Q: What is the target?

A: A CBS domain-containing protein from Actinomycetes, possibly just one domain of it. The binder is a nanobody. Every structure and outcome here is a computed prediction, and none comes from an assay.

Q: These are the starting sequences, each numbered sequentially rather than by an antibody scheme.

Target: MPLLSARRLARRATLVTPDTPLAEAVRRAHTDHAGALVVVDHDGAPRGLVSEKAVTQTPEHRRPWVTVGDLTRGLEPDLTLPADLRGEALIEALRRAPAPEYLLLEPDGRVYGVLTVSDVDRTFTGI

Nanobody: QVQLQESGGGLVQAGGSLRLSCAASGNIFSIFVMGWYRQAPGKEREFVAGIASGDAYYADSVKGRFTISRDNAKNTVYLQMNSLKPEDTAVYYCAARNRRTRRMYWGQGTQVTVSS

Where is the site?

A: It spans the target's helical residues Ala23, Glu24, Glu60, His61, Arg62, Pro64, Trp65, Gly69 and Asp70, and loop residues Pro18, Asp19, Pro21, Val66 and Thr67. Edits are always to the nanobody, and each mutant is built on and compared with the incumbent, the best design so far.

Q: What happens with Val33 to Ser, Tyr57 to Arg and Arg102 to Glu?

A: Val33 in CDR1 packs against target Pro64 and Trp65, Tyr57 in CDR2 against His61 and Pro64, and Arg102 in CDR3 grazes Thr67, Gly69 and Asp70. The mutant ranks far lower, with no reliable pose. Lost packing on Pro64 and an acid near Asp70 could both contribute.

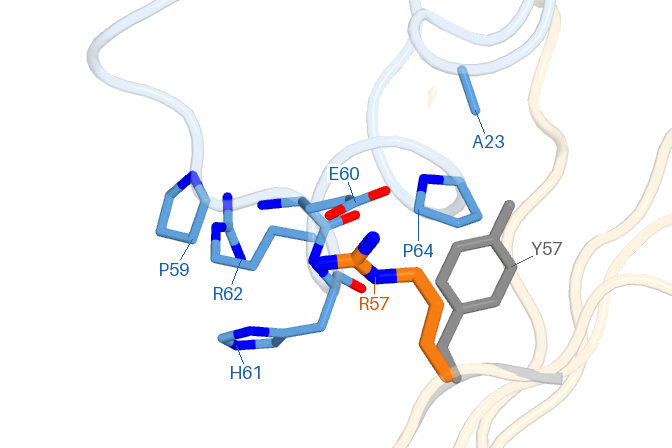
Tyr57 to Arg, overlaid on the earlier pose near target His61 and Pro64, with the old side chain gray, the new one orange and target residues blue. Throughout, dashed lines are the polar contacts of just the one model drawn; the text goes by what most predictions agree on, which may be fewer bonds.

Q: And Phe32 to Leu with Arg97 to Thr?

A: Phe32 in CDR1 rests on target Pro21 and Thr67. Arg97 in CDR3 hydrogen-bonds to Trp65's backbone and forms a salt bridge with Asp70. Predicted affinity falls, and the placement becomes uncertain. Threonine is probably too short to replace arginine's bonds, and leucine offers proline no aromatic face.

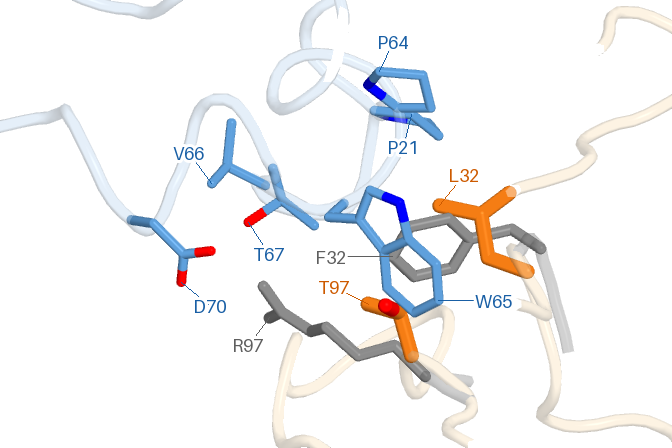
Phe32 to Leu and Arg97 to Thr, overlaid on the earlier pose near target Pro21, Trp65 and Asp70.

Q: What about Arg99 to Ala and Arg102 to Asn?

A: Arg99 in CDR3 hydrogen-bonds to target Asp19's backbone, packs on Asp19 and Pro21, and pairs with Glu24, while Arg102 sits at the margin. This mutant scores far below the incumbent and finds no dependable pose. It plausibly misses the bulk over Pro21 and the positive charge beside an acidic patch.

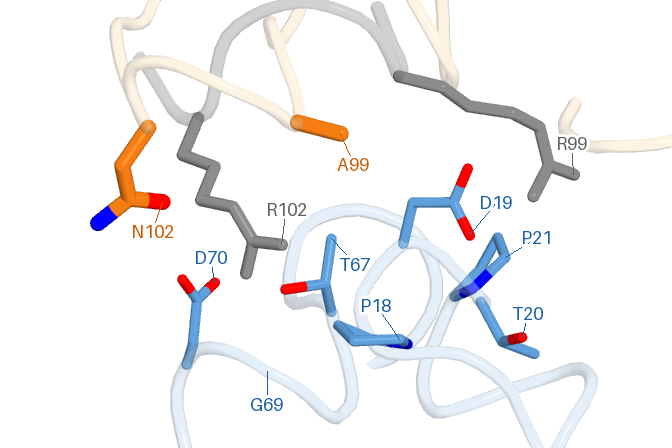
Arg99 to Ala and Arg102 to Asn near target Asp19, Pro21 and Asp70.

Q: How do Tyr57 to Thr, Ala95 to Thr and Arg99 to Ser fare?

A: Tyr57 covers target His61 and Pro64, Ala95 in CDR3 touches Trp65, and Arg99 reaches Asp19, Pro21 and Glu24. Together the edits are predicted to be very harmful, leaving the binding mode unresolved. Two large side chains shrink, and a branched one may crowd Trp65.

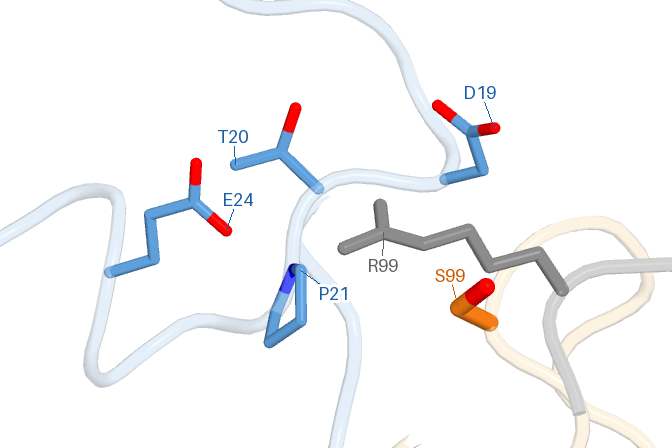
Arg99 to Ser, overlaid on the earlier pose near target Asp19, Pro21 and Glu24.

Q: Suppose Tyr57 goes to Ile and Arg102 to Met?

A: The tyrosine lies on target His61 and Pro64, and the arginine brushes the Asp70 region. The mutant is predicted to bind much more weakly, without a trustworthy pose. Greasy side chains may be poor substitutes for a flat ring and a charge.

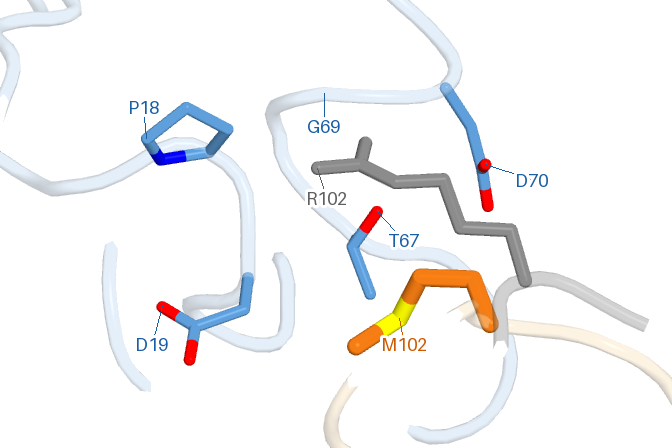
Arg102 to Met, overlaid on the earlier pose near target Asp19, Thr67 and Asp70.

Q: What comes of Arg97 to Tyr and Met104 to Leu?

A: Both CDR3 residues meet target Trp65, Arg97 through a backbone hydrogen bond and Met104 through packing; Arg97 also pairs with Asp70. Predicted affinity falls sharply, and no convincing complex emerges. Tyrosine cannot form the salt bridge, and branched leucine may fit the tryptophan less well than flexible methionine.

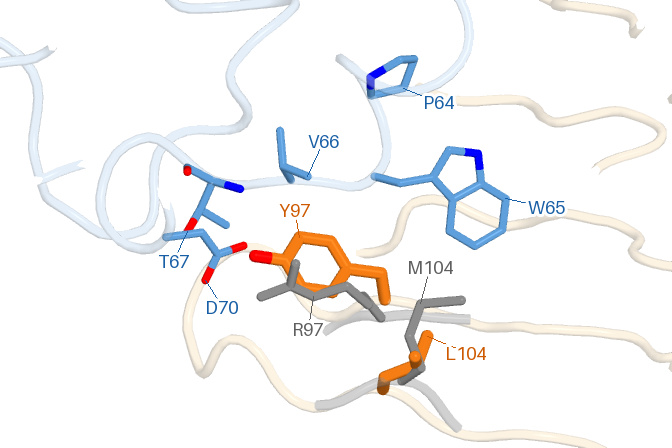
Arg97 to Tyr and Met104 to Leu, overlaid on the earlier pose near target Trp65 and Asp70.

Q: And Phe32 to Trp, Gly35 to Met and Tyr57 to Phe?

A: Phe32 contacts target Pro21 and Thr67, Gly35 in CDR1 just skims Trp65, and Tyr57 contacts His61 and Pro64. The result ranks far lower, its pose unsettled. Added bulk at 32 or 35 may not fit, so the missing hydroxyl at 57 cannot be singled out.

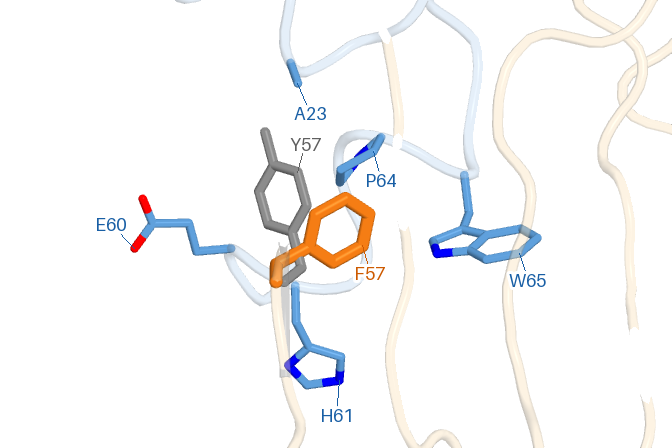
Tyr57 to Phe, overlaid on the earlier pose near target Glu60, His61 and Pro64.

Q: What about Phe32 to Trp, Tyr57 to Trp and Arg97 to Thr?

A: The two rings sit on target Pro21 and Pro64 respectively, and Arg97 bonds to Trp65 and Asp70. The mutant scores far below the incumbent and cannot be placed reliably. The larger rings may crowd the prolines, while threonine again removes the charge at 97.

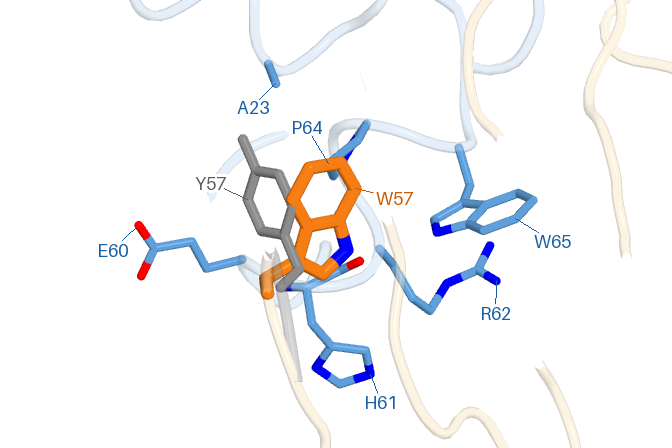
Tyr57 to Trp, overlaid on the earlier pose near target His61, Pro64 and Trp65.

Q: How about Ser30 to Asn, Phe32 to Tyr and Arg99 to His?

A: Ser30 in CDR1 has no lasting target contact, Phe32 packs on Pro21 and Thr67, and Arg99 engages Asp19, Pro21 and Glu24. This mutant ranks higher and becomes the incumbent, carrying all three edits forward.

Tyr32 now spans target Pro21 and Pro64. His99 keeps the Asp19 backbone bond and Pro21 packing but gives up the Glu24 salt bridge. Asn30 stays clear of the target, and Tyr57 gains contact with Glu60. Rings stack well on proline, which may explain the gain, though no edit is isolated.

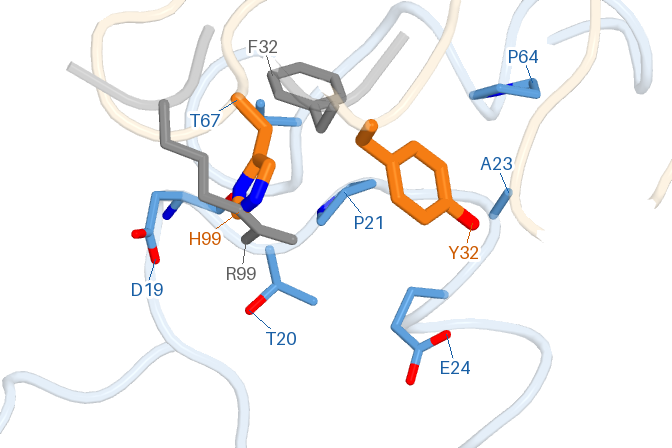
Phe32 to Tyr and Arg99 to His near target Asp19, Pro21, Glu24 and Pro64.

Q: What happens with Arg97 to Lys and Asn98 to Asp?

A: In the incumbent, Arg97 packs on target Trp65, bonds to its backbone and pairs with Asp70. Its CDR3 neighbor Asn98 makes no steady contact. Predicted affinity rises, and both edits join the incumbent.

Lys97 preserves all those interactions, as suits another long, positive side chain. Asp98 stays off the target, and nanobody framework Tyr37 gains a hydrogen bond to target Arg62. The loop may sit better, but the nearly unchanged contacts do not establish why.

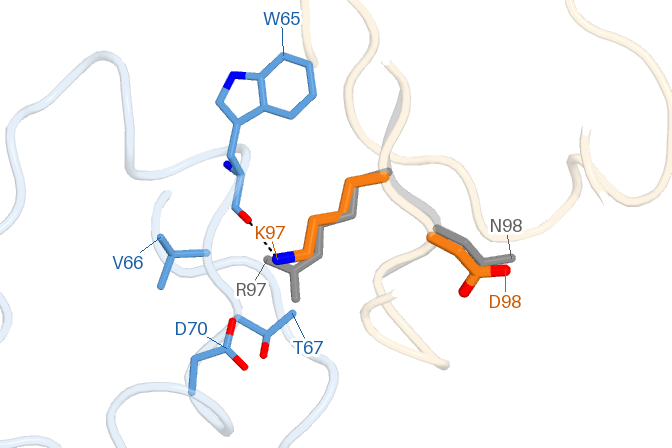
Arg97 to Lys and Asn98 to Asp near target Trp65 and Asp70.

Q: And Tyr32 to Lys, Gly35 to Val and Gly50 to Val?

A: Tyr32 bridges target Pro21 and Pro64, while Gly35 and CDR2's Gly50 lightly touch Trp65. The combination is predicted to be very harmful and yields no firm pose. A ring leaves the prolines, and the valines may fill space that Trp65 needs.

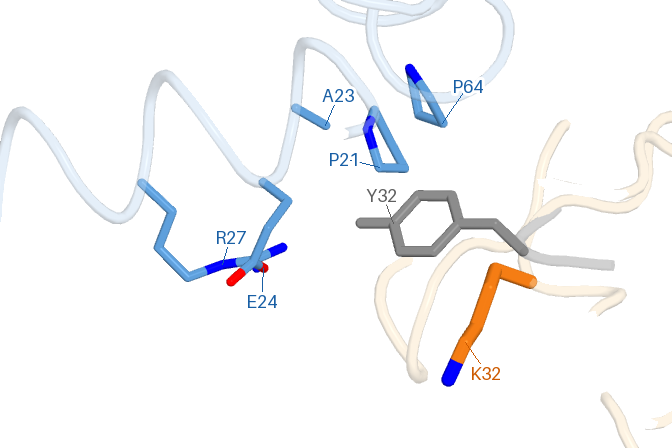
Tyr32 to Lys, overlaid on the earlier pose near target Pro21, Glu24 and Pro64.

Q: What about Met34 to Glu, Lys97 to Met and His99 to Arg?

A: Met34 in CDR1 grazes target Trp65, Lys97 holds Trp65 and Asp70, and His99 meets Asp19 and Pro21. The mutant ranks far lower, with its position in doubt. Methionine has lysine's reach without its charge, and glutamate at the usually buried position 34 could disturb the fold. Arg99 was tolerated in the starting design, so is a less likely cause.

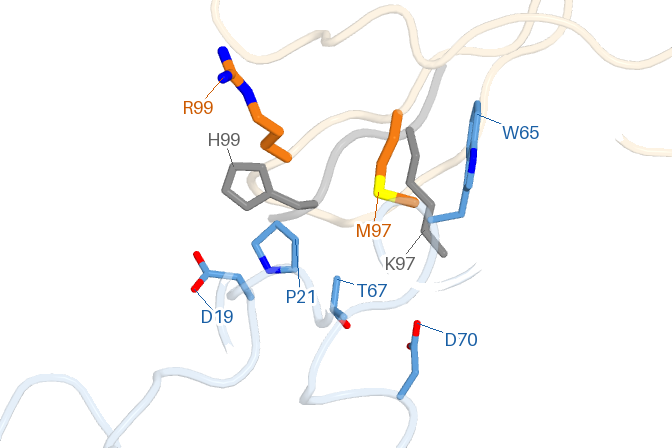
His99 to Arg and Lys97 to Met, overlaid on the earlier pose near target Asp19, Trp65 and Asp70.

Q: How do Val33 to Ile, His99 to Tyr and Arg102 to Lys fare?

A: Val33 packs on target Pro64 and Trp65, His99 bonds to Asp19's backbone and touches Pro21, and Arg102 now packs on Gly69 and pairs with Asp70. Much weaker binding is predicted.

Ile33 keeps both contacts, and Lys102 keeps the salt bridge while shifting to Thr67. Tyr99 packs on Asp19 and Pro21 but loses the hydrogen bond. That loss may matter, although the contacts only partly explain so large a drop.

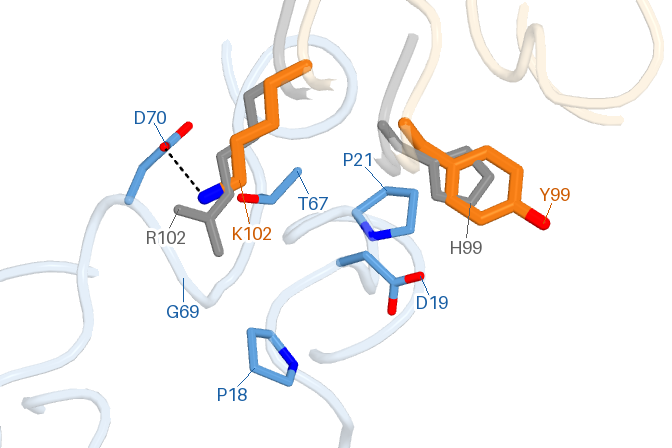
Arg102 to Lys and His99 to Tyr near target Asp19, Pro21, Thr67 and Asp70.

Q: Suppose Val33 goes to Met, Gly50 to Phe and Arg102 to His?

A: Val33 and Gly50 flank target Trp65, and Arg102 meets Gly69 and Asp70. This one scores far below the incumbent, lacking a credible pose. Crowding around Trp65 is a likely cause, and shorter, mostly neutral histidine is a poor partner for Asp70.

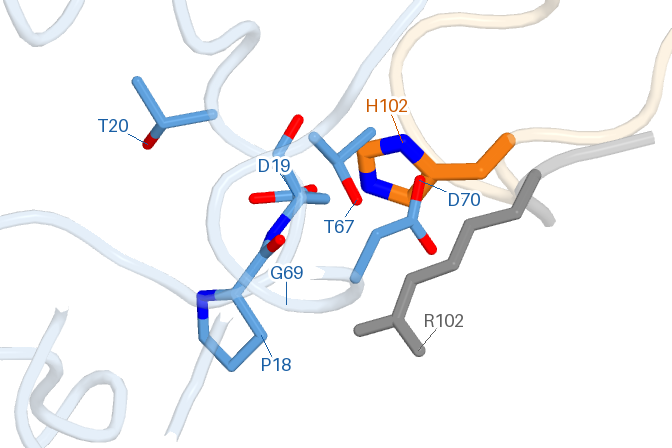
Arg102 to His, overlaid on the earlier pose near target Thr67, Gly69 and Asp70.

Q: What comes of Gly50 to Glu, Ala52 to Glu and Asp55 to Glu?

A: All lie in CDR2. Gly50 skims target Trp65, Ala52 packs on Pro64, and Asp55 forms a salt bridge with Arg27. Predicted affinity falls steeply, and no pose is well supported. Glutamates at 50 and 52 probably push bulk and charge against nonpolar rings.

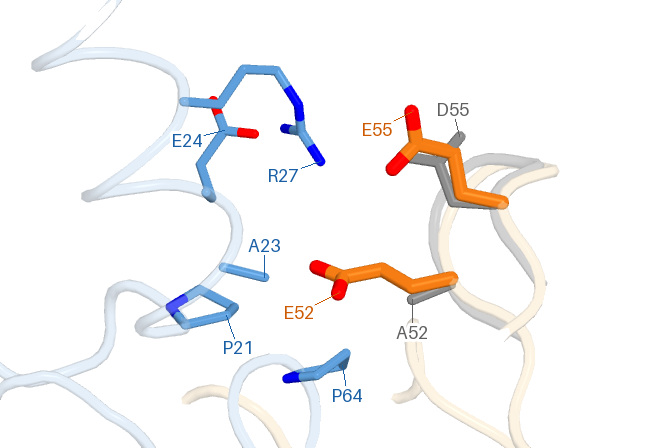
Ala52 to Glu and Asp55 to Glu, overlaid on the earlier pose near target Glu24, Arg27 and Pro64.

Q: And Phe29 to Ser, Ala52 to Gly and Ser53 to Gly?

A: Phe29 in CDR1 has no steady target contact, Ala52 touches Pro64, and Ser53 in CDR2 brushes Arg27. The mutant is predicted to bind more tightly and takes over as incumbent.

None of the new residues makes a lasting contact. Elsewhere, His99 gains packing on target Val66 and a hydrogen bond to Thr67, Arg102 packs on Thr67, and Tyr37 loses its bond to Arg62. Smaller side chains may let the loops settle differently, an indirect effect that cannot be assigned to one edit.

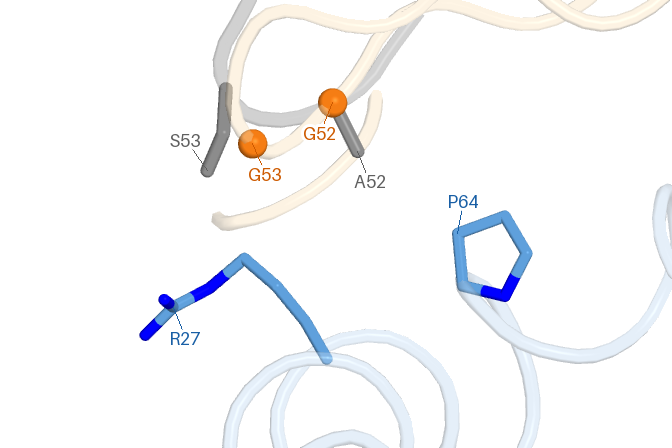
Ala52 to Gly and Ser53 to Gly near target Arg27 and Pro64.

Q: Which design is best overall?

A: That one, carrying Ser29, Asn30, Tyr32, Gly52, Gly53, Lys97, Asp98 and His99. It ranks far higher than the start, though its predicted interface is only moderately certain.

Final nanobody: QVQLQESGGGLVQAGGSLRLSCAASGNISNIYVMGWYRQAPGKEREFVAGIGGGDAYYADSVKGRFTISRDNAKNTVYLQMNSLKPEDTAVYYCAAKDHRTRRMYWGQGTQVTVSS

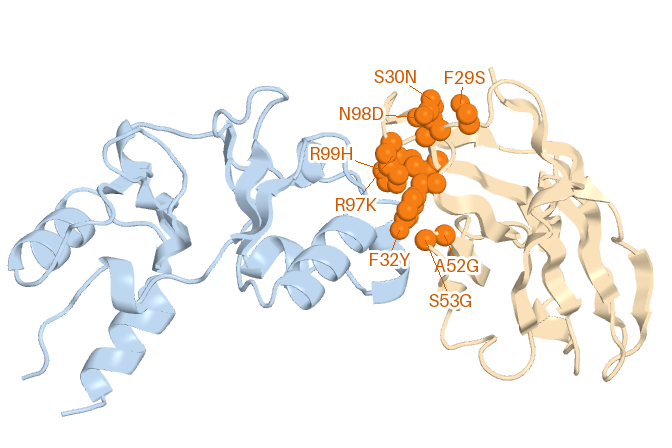
The final complex, target pale blue and nanobody pale orange, with side chains that differ from the start as orange spheres.

Q: What does this target want from a binder?

A: The predictions favor a snug pocket for target Trp65, lined by nanobody Val33, Tyr37, Phe47, Ala95, Lys97 and Met104, with glycines at 35 and 50. They favor tyrosine at 32, across target Pro21 and Pro64, and at 57, against Glu60, His61 and Pro64.

Nanobody position 99 does best with histidine, which both packs and hydrogen-bonds, in the final model to target Thr67 and the Pro64 backbone. Long, positive side chains suit 97 and 102: Arg102 ends up pairing with target Asp19 and Asp70, while Lys97 retains only its Trp65 packing.

The predictions disfavor extra bulk around Trp65, acids at nanobody positions 50 and 52, replacing Tyr57, and removing the charge at 97 or 102. Because every mutant combines edits, these preferences remain inferences.